The target is the type II toxin-antitoxin system HicB family antitoxin from Labrys.

Target sequence: MTHYVALIAGQNGAYDVVFPDCPGCVAHGRTIDEAHRRASAELSRWLRDQDASHIIRPVARSQATLLANLDFADAVADGALMMSVGAGAMQDPAAHQPSMR

Starting nanobody, numbered sequentially along the chain: QVQLQESGGGLVQPGGSLRLSCAASGFTDSIAAMRWYRQAPGEEREFVAFIAWGSGSTNYADSVKGRFTISRDNGKNTLYLQMNSLKPEDTAVYFCVALTYWAKNSWGQGTQVTVSS

Modelled complex:
């Protein structure tokens, strides 16, 4: 199972998930849990599209590597949550403690 | 970074339609998604609509589903909001918002929409 680091950001019932290593892979939800579930599904779709187009999947950078990037570090400092998201993840998003504020 | 300019607001009668535009410039390759928010006087900003910049996947607030359509123009880095069946409750300043792949938001200045007989 391929895992990529995601950032979850938002407030007031509007949360976005982006993947720094997967351009074009984004999700949106009214709760953090909904946004996470949609992000897992979107990552699976995005990776299938890469495979179908014969594009090598991007290298999944670690949280530590990504935190060395100033834009990533600023987002986390501003309240974005880091989360590891698996393609086709079957875990209940509500069971993830980081999905809380 | 990304600069955003909204246009298309104005005064319209209940039941009428308006189309808002948002032109994006600057580092537009960093855009992951775009949104419309609105703010009525004395209220908090309210989510209206979302579009993923690559895939075109959309999501809407319940209050606007079936009446508003978010879209983009691939050739011009322009976001649209088609607003139909407008109600007085839709009166607000509408903001476009660009989300980057680093989860940072860039906001436009806003455009006023007034729905009044």

All the structures and binding effects described here come from computation rather than measurement.

Relative to the starting nanobody, mutating leucine 99 to threonine weakens the predicted association with the target. Leu99, in CDR3, rests against the target's Asp16 and Val18, whereas the variant cannot be placed reliably. Shortening the side chain may cost useful packing, and the starting design remains the parent sequence.

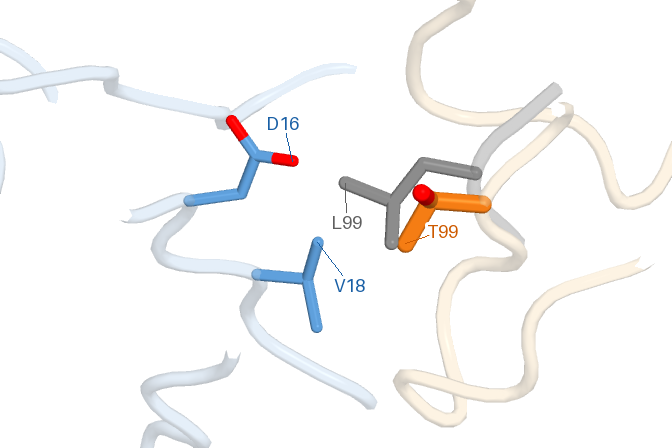
Leucine 99 to threonine, with the old side chain in gray, the new one in orange, and target residues Asp16 and Val18 in blue. Here and below, any dashes link polar atoms that lie close in one sampled model; the text goes by what most predictions agree on, which may be fewer bonds.

Against the target, alanine 33 to tyrosine with threonine 100 to isoleucine makes for a worse predicted binder. Ala33 in CDR1 sits against target Val26, and Thr100 in CDR3 just grazes target Val18. No dependable complex emerges for the variant. A tyrosine ring may crowd the space a methyl group filled, but either mutation could be responsible, and both are dropped.

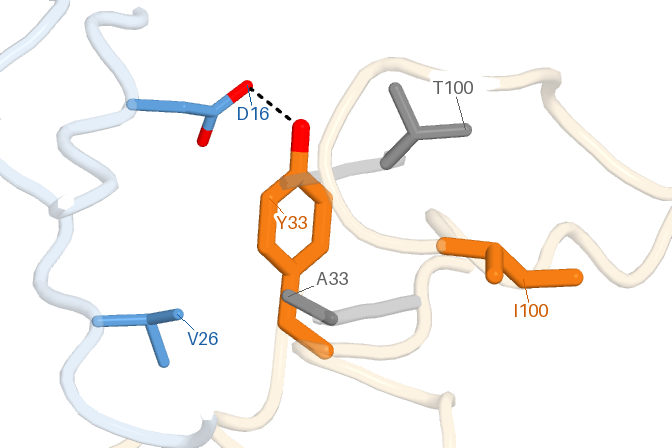
Alanine 33 to tyrosine and threonine 100 to isoleucine, with target Asp16 and Val26.

When you put leucine 99 to threonine and asparagine 105 to glutamate into the binder together, predicted affinity rises. Thr99 trades leucine's packing for a hydrogen bond to target Asp16, which the binder's Phe50 now also contacts. Further along CDR3, Asn105 has no steady partner, and Glu105 only brushes target Gly10. Since Thr99 alone does worse, the glutamate makes the difference in this background, although its contacts do not show why. Both mutations enter the parent sequence.

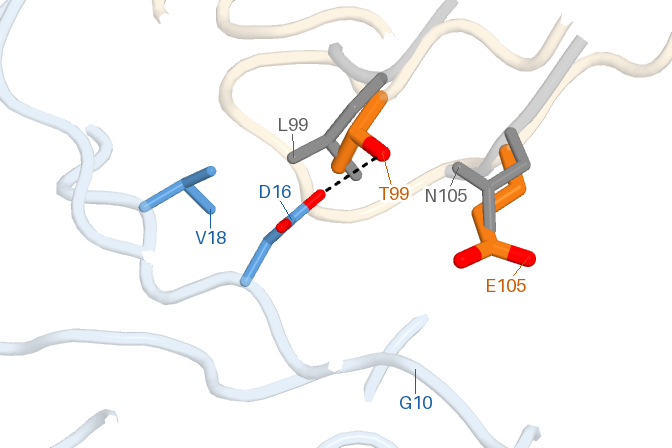
Leucine 99 to threonine and asparagine 105 to glutamate, with target Gly10, Asp16 and Val18.

The computed affinity conferred by threonine 100 to serine with tyrosine 101 to phenylalanine roughly equals that of the parent sequence. Ser100 skims target Val18 as threonine does. Phe101 keeps the ring against target Pro23 and Gly24 but loses tyrosine's hydrogen bond to the Gly24 backbone, suggesting that this bond contributes little. Neither mutation is kept.

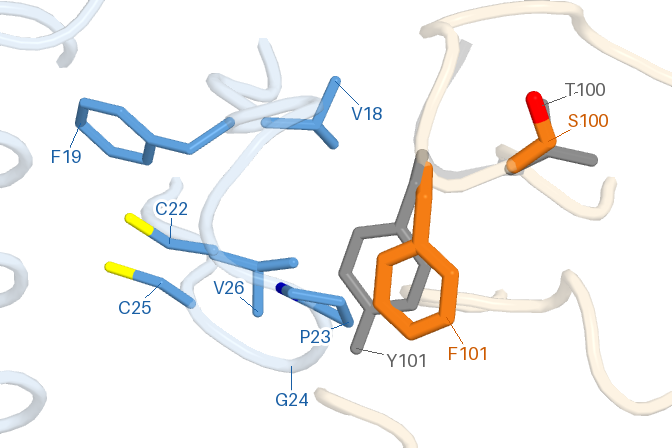
Threonine 100 to serine and tyrosine 101 to phenylalanine, with target residues including Val18, Pro23 and Gly24.

In the glutamate 105 to glutamine variant, the binder's modelled hold on the target is weaker. Glutamate's light touch on target Gly10 gives way to an uncertain placement of the binder. Glutamine is nearly the same size but neutral, like the original asparagine, so the negative charge probably matters even without an evident salt bridge to the target. Glu105 stays.

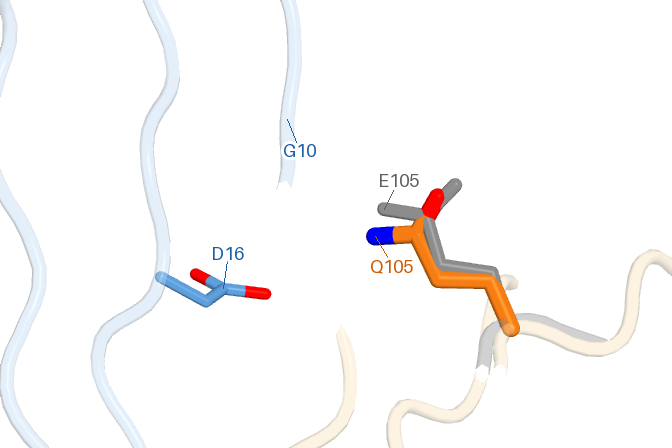
Glutamate 105 to glutamine, with target Gly10 and Asp16.

Relative to the parent sequence, arginine 35 to glutamate weakens the predicted association. Arg35 in CDR1 lies against target Asp16, forms a salt bridge with it, and hydrogen bonds to the backbone of target Ala14. The variant has no trustworthy bound structure, but a carboxylate facing Asp16 would presumably turn attraction into repulsion. The arginine is retained.

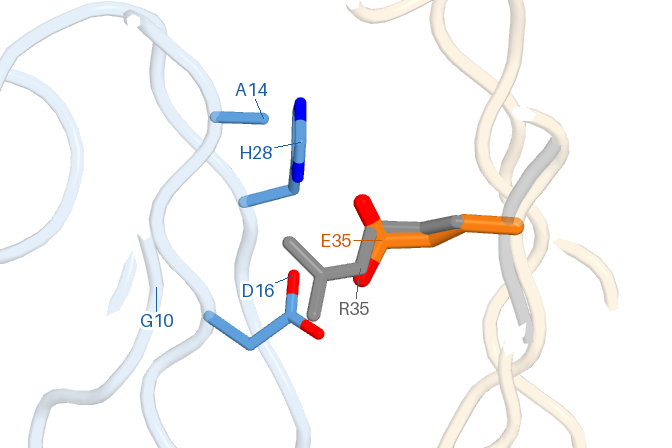
Arginine 35 to glutamate, laid onto the parent's pose, with target Gly10, Ala14, Asp16 and His28.

Serine 55 to glycine makes for an essentially unchanged binder in the prediction. Ser55 in CDR2 is only just within reach of target Gly24 and Glu42, and glycine makes no lasting contact. The serine side chain seems to add little, and this step leaves the parent sequence as it is.

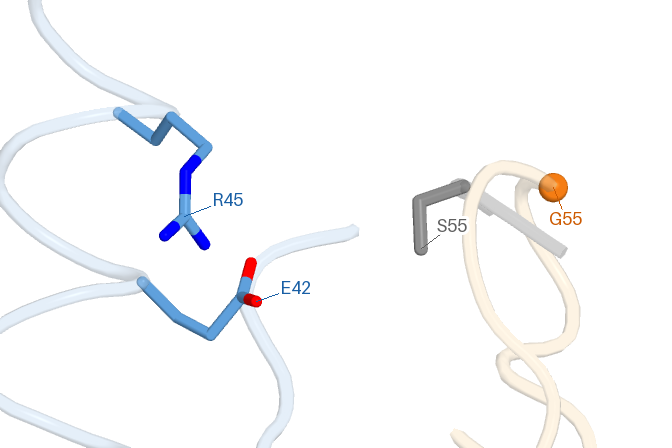
Serine 55 to glycine, with target Glu42 and Arg45.

When you mutate the binder's phenylalanine 50 to lysine, predicted affinity falls sharply. The CDR2 ring covers target Asp16, Val26 and His28, while the lysine variant finds no convincing position. Lysine might seem a natural partner for Asp16, but a long, charged side chain may be hard to bury where the binder's Arg35 already serves that carboxylate. The mutation is discarded.

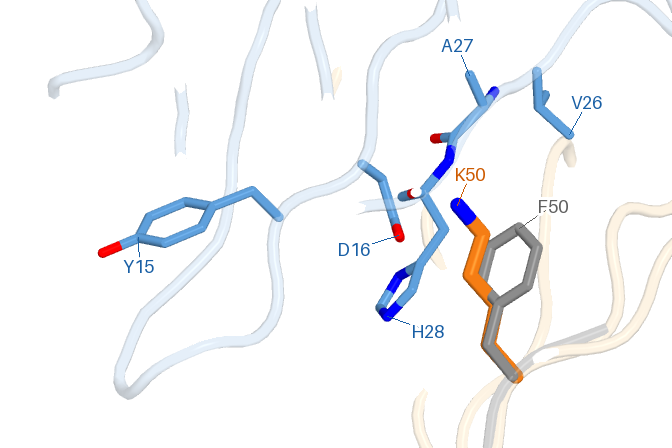
Phenylalanine 50 to lysine, laid onto the parent's pose, with target residues including Asp16, Val26 and His28.

The expected affinity conferred by serine 55 to arginine with threonine 99 to glycine trails far behind that of the parent sequence. Ser55 is peripheral, whereas Thr99 hydrogen bonds to target Asp16. Glycine removes that hydroxyl and may loosen CDR3, which is a plausible cause. With no reliable complex, however, the bulky new arginine cannot be cleared, and neither mutation goes forward.

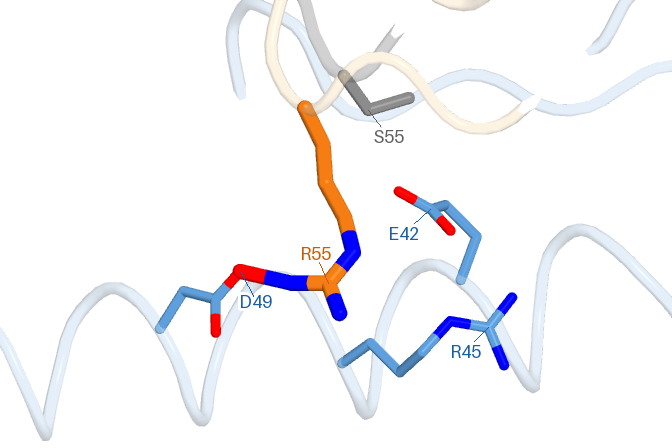
Serine 55 to arginine, with target Glu42, Arg45 and Asp49.

In the tryptophan 102 to phenylalanine variant, the predicted hold on the target is stronger. Trp102 in CDR3 spreads over target Pro20, Asn69, Asp71 and Phe72, while Phe102 confines itself to Asp71 and Phe72. The binder's Thr99 also gains packing against target Asp16. The smaller ring may let the loop seat better despite touching less of the target, and it joins the parent sequence.

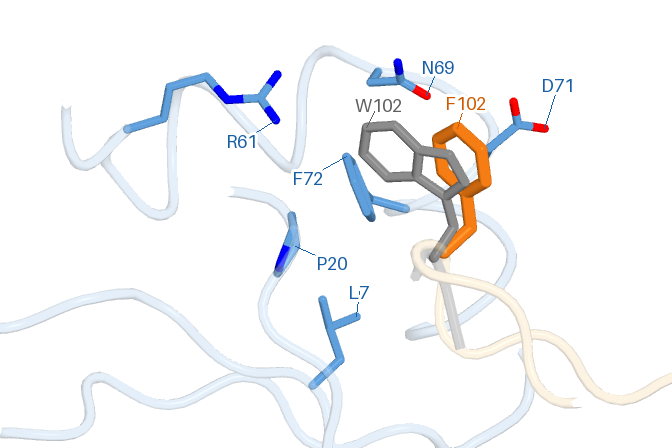
Tryptophan 102 to phenylalanine, with target residues including Pro20, Asn69, Asp71 and Phe72.

Relative to the parent sequence, phenylalanine 102 to tryptophan with lysine 104 to arginine weakens the computed association. The indole spreads back onto target Pro20 and Asn69 and reaches Leu66, while Thr99 loses its packing against target Asp16. Lys104 pairs with target Asp74 and leans on Ala75, whereas Arg104 pairs with target Asp78 instead. The binder's Lys65 also approaches the like-charged target Arg30. Undoing the previous step could explain the loss by itself, so the arginine's effect is unclear. Both are dropped.

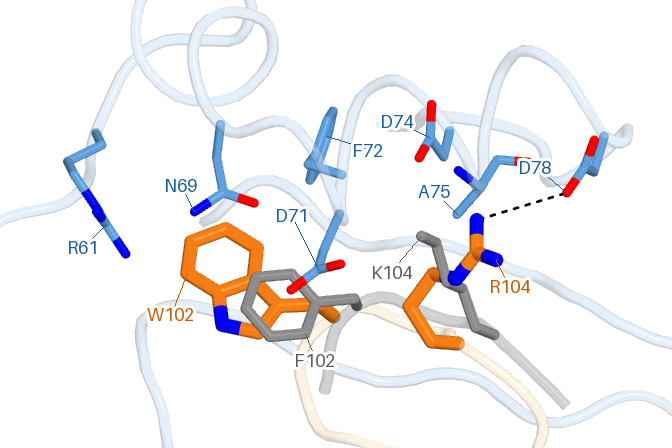
Phenylalanine 102 to tryptophan and lysine 104 to arginine, with target residues including Asp71, Phe72, Asp74 and Asp78.

Against the target, phenylalanine 50 to asparagine makes for a far better predicted binder. The ring simply rests on target Asp16 and His28, but the amide hydrogen bonds to both while staying packed against His28. The framework engages too: Tyr37 and Trp107 settle against target Gln11, and Tyr37 bonds to its backbone. A compact, neutral, polar side chain appears to suit this spot better than either a ring or a lysine. Asn50 is carried forward.

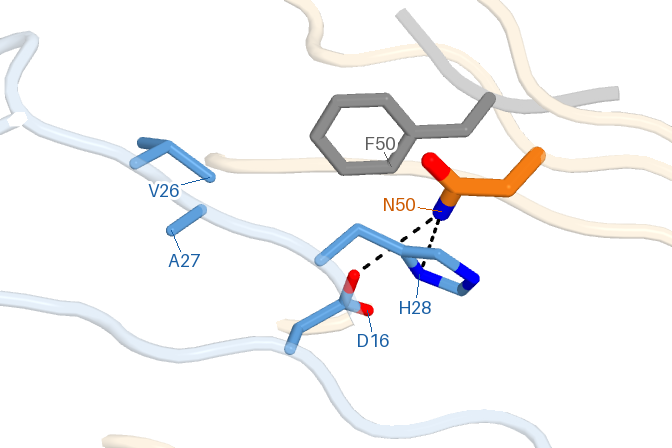
Phenylalanine 50 to asparagine, with target Asp16, Val26, Ala27 and His28.

When you mutate the binder's alanine 32 to asparagine, modelled affinity drops steeply. Ala32 in CDR1 only grazes target Val18 and Val26, and asparagine presses against both. Meanwhile Asn50 loses its hydrogen bonds to target Asp16 and His28, and Tyr37 its bond to target Gln11. The added bulk probably shifts the binder away from more valuable interactions, and Ala32 stays.

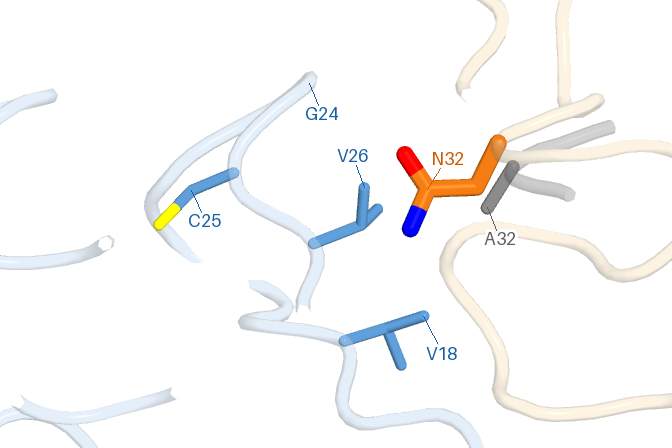
Alanine 32 to asparagine, with target Val18, Gly24, Cys25 and Val26.

The predicted affinity conferred by alanine 32 to leucine with asparagine 59 to leucine falls far short of the parent sequence's. Leu32 packs against the same target valines and Asp16, while position 59 in CDR2 moves from target His28 to Arg30. Framework Phe47 leaves target His28 for Gly13, Arg35 meets target Ala14, and Glu105 bonds to target Gln11. Asn50 again loses its hydrogen bonds, which points to size at position 32 rather than polarity, although Leu59 may contribute. Neither is kept.

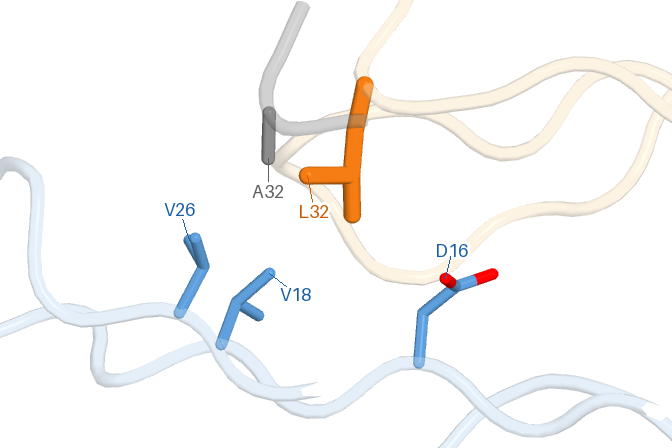
Alanine 32 to leucine, with target Asp16, Val18 and Val26.

In the glutamate 105 to tyrosine variant, the computed hold on the target is much weaker. Glu105 now lies against target Ala9, and tyrosine keeps that contact while adding a hydrogen bond to target Asp16. However, Asn50 loses its own bond to Asp16, and Tyr37 lets go of target Gln11. The large ring seems to disturb an existing network, besides removing the charge. The parent sequence keeps its glutamate.

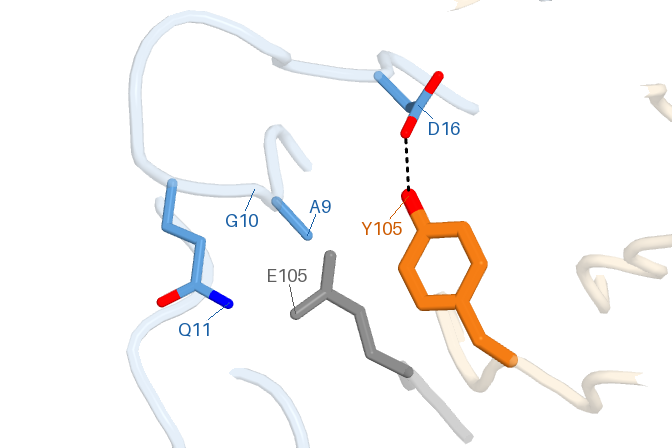
Glutamate 105 to tyrosine, with target Ala9, Gly10, Gln11 and Asp16.

Relative to the parent sequence, glycine 54 to tyrosine with tyrosine 101 to aspartate strengthens the predicted association. Gly54 in CDR2 has no regular partner, and Tyr54 merely brushes target Gly24. Tyr101 lies across target Val18, Gly24 and Val26 and bonds to the Gly24 backbone, whereas Asp101 scarcely reaches target Val18 and Phe72. The binder's framework Arg45 gains a hydrogen bond to target Gln11. The local contacts do not explain the gain, and neither mutation can be credited alone. Both are adopted.

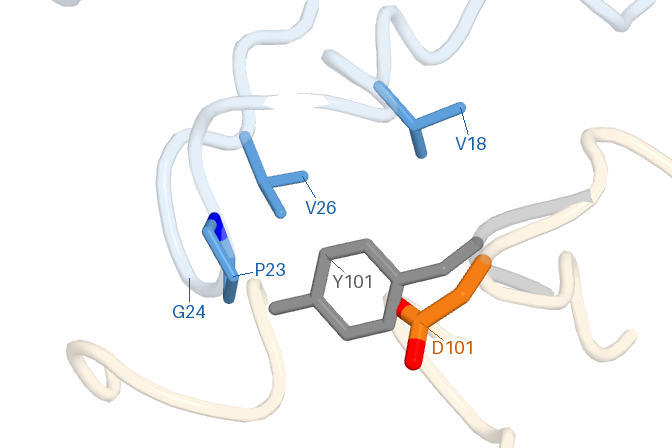
Tyrosine 101 to aspartate, with target Val18, Pro23, Gly24 and Val26.

Against the target, threonine 99 to aspartate with aspartate 101 to glycine makes for a far worse predicted binder. Thr99 both touches and hydrogen bonds to target Asp16, while Asp101 makes only marginal contact. The variant cannot be positioned with confidence. Repulsion between Asp99 and target Asp16 is a likely cause, though glycine may also make CDR3 too flexible, and both mutations are rejected.

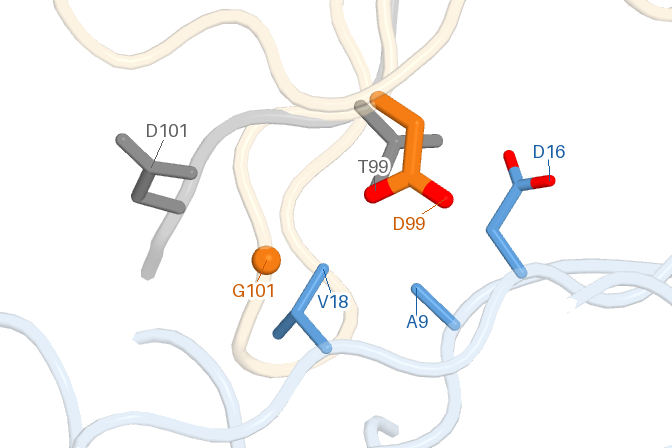
Threonine 99 to aspartate and aspartate 101 to glycine, laid onto the parent's pose, with target Ala9, Asp16 and Val18.

The best design overall carries Asn50, Tyr54, Thr99, Asp101, Phe102 and Glu105. It is predicted to bind far better than the starting nanobody, with a confidently modelled interface.

Its sequence is: QVQLQESGGGLVQPGGSLRLSCAASGFTDSIAAMRWYRQAPGEEREFVANIAWYSGSTNYADSVKGRFTISRDNGKNTLYLQMNSLKPEDTAVYFCVATTDFAKESWGQGTQVTVSS

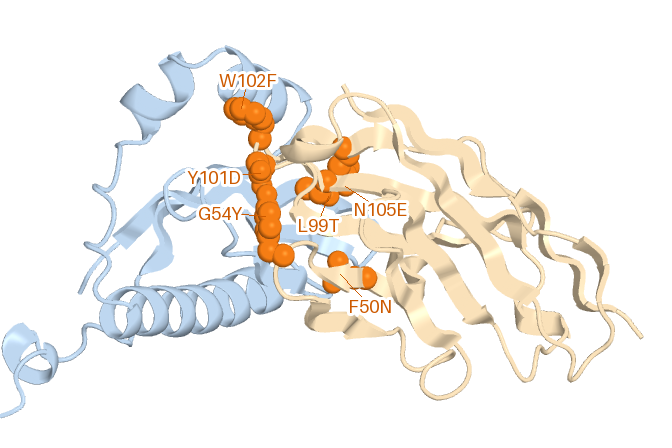
The whole final complex, with the target in pale blue, the binder in pale orange, and side chains that differ from the start as orange spheres.

The predictions favor a binder organized around target Asp16, offering it a positive Arg35, a hydroxyl from Thr99, and a small neutral amide at position 50 that also bonds to target His28. Around this center, framework Tyr37, Arg45 and Trp107 hold target Gln11, Phe47 and Asn59 rest on target His28, and Asp62 pairs with target Arg30. In CDR3, they prefer phenylalanine to tryptophan at 102, against target Asp71 and Phe72, with Lys104 beside it forming salt bridges to target Asp71 and Asp74. Alongside Thr99, glutamate at 105 does better than every neutral residue tried. Positions 55, 100 and 101 appear more forgiving, and 101 need not be aromatic, at least when Tyr54 is present.

The predictions argue against acidic side chains facing target Asp16, lysine at 50, and added bulk at 32. Above all, they disfavor new contacts gained at the expense of the hydrogen bonds to the target's Asp16, His28 and Gln11.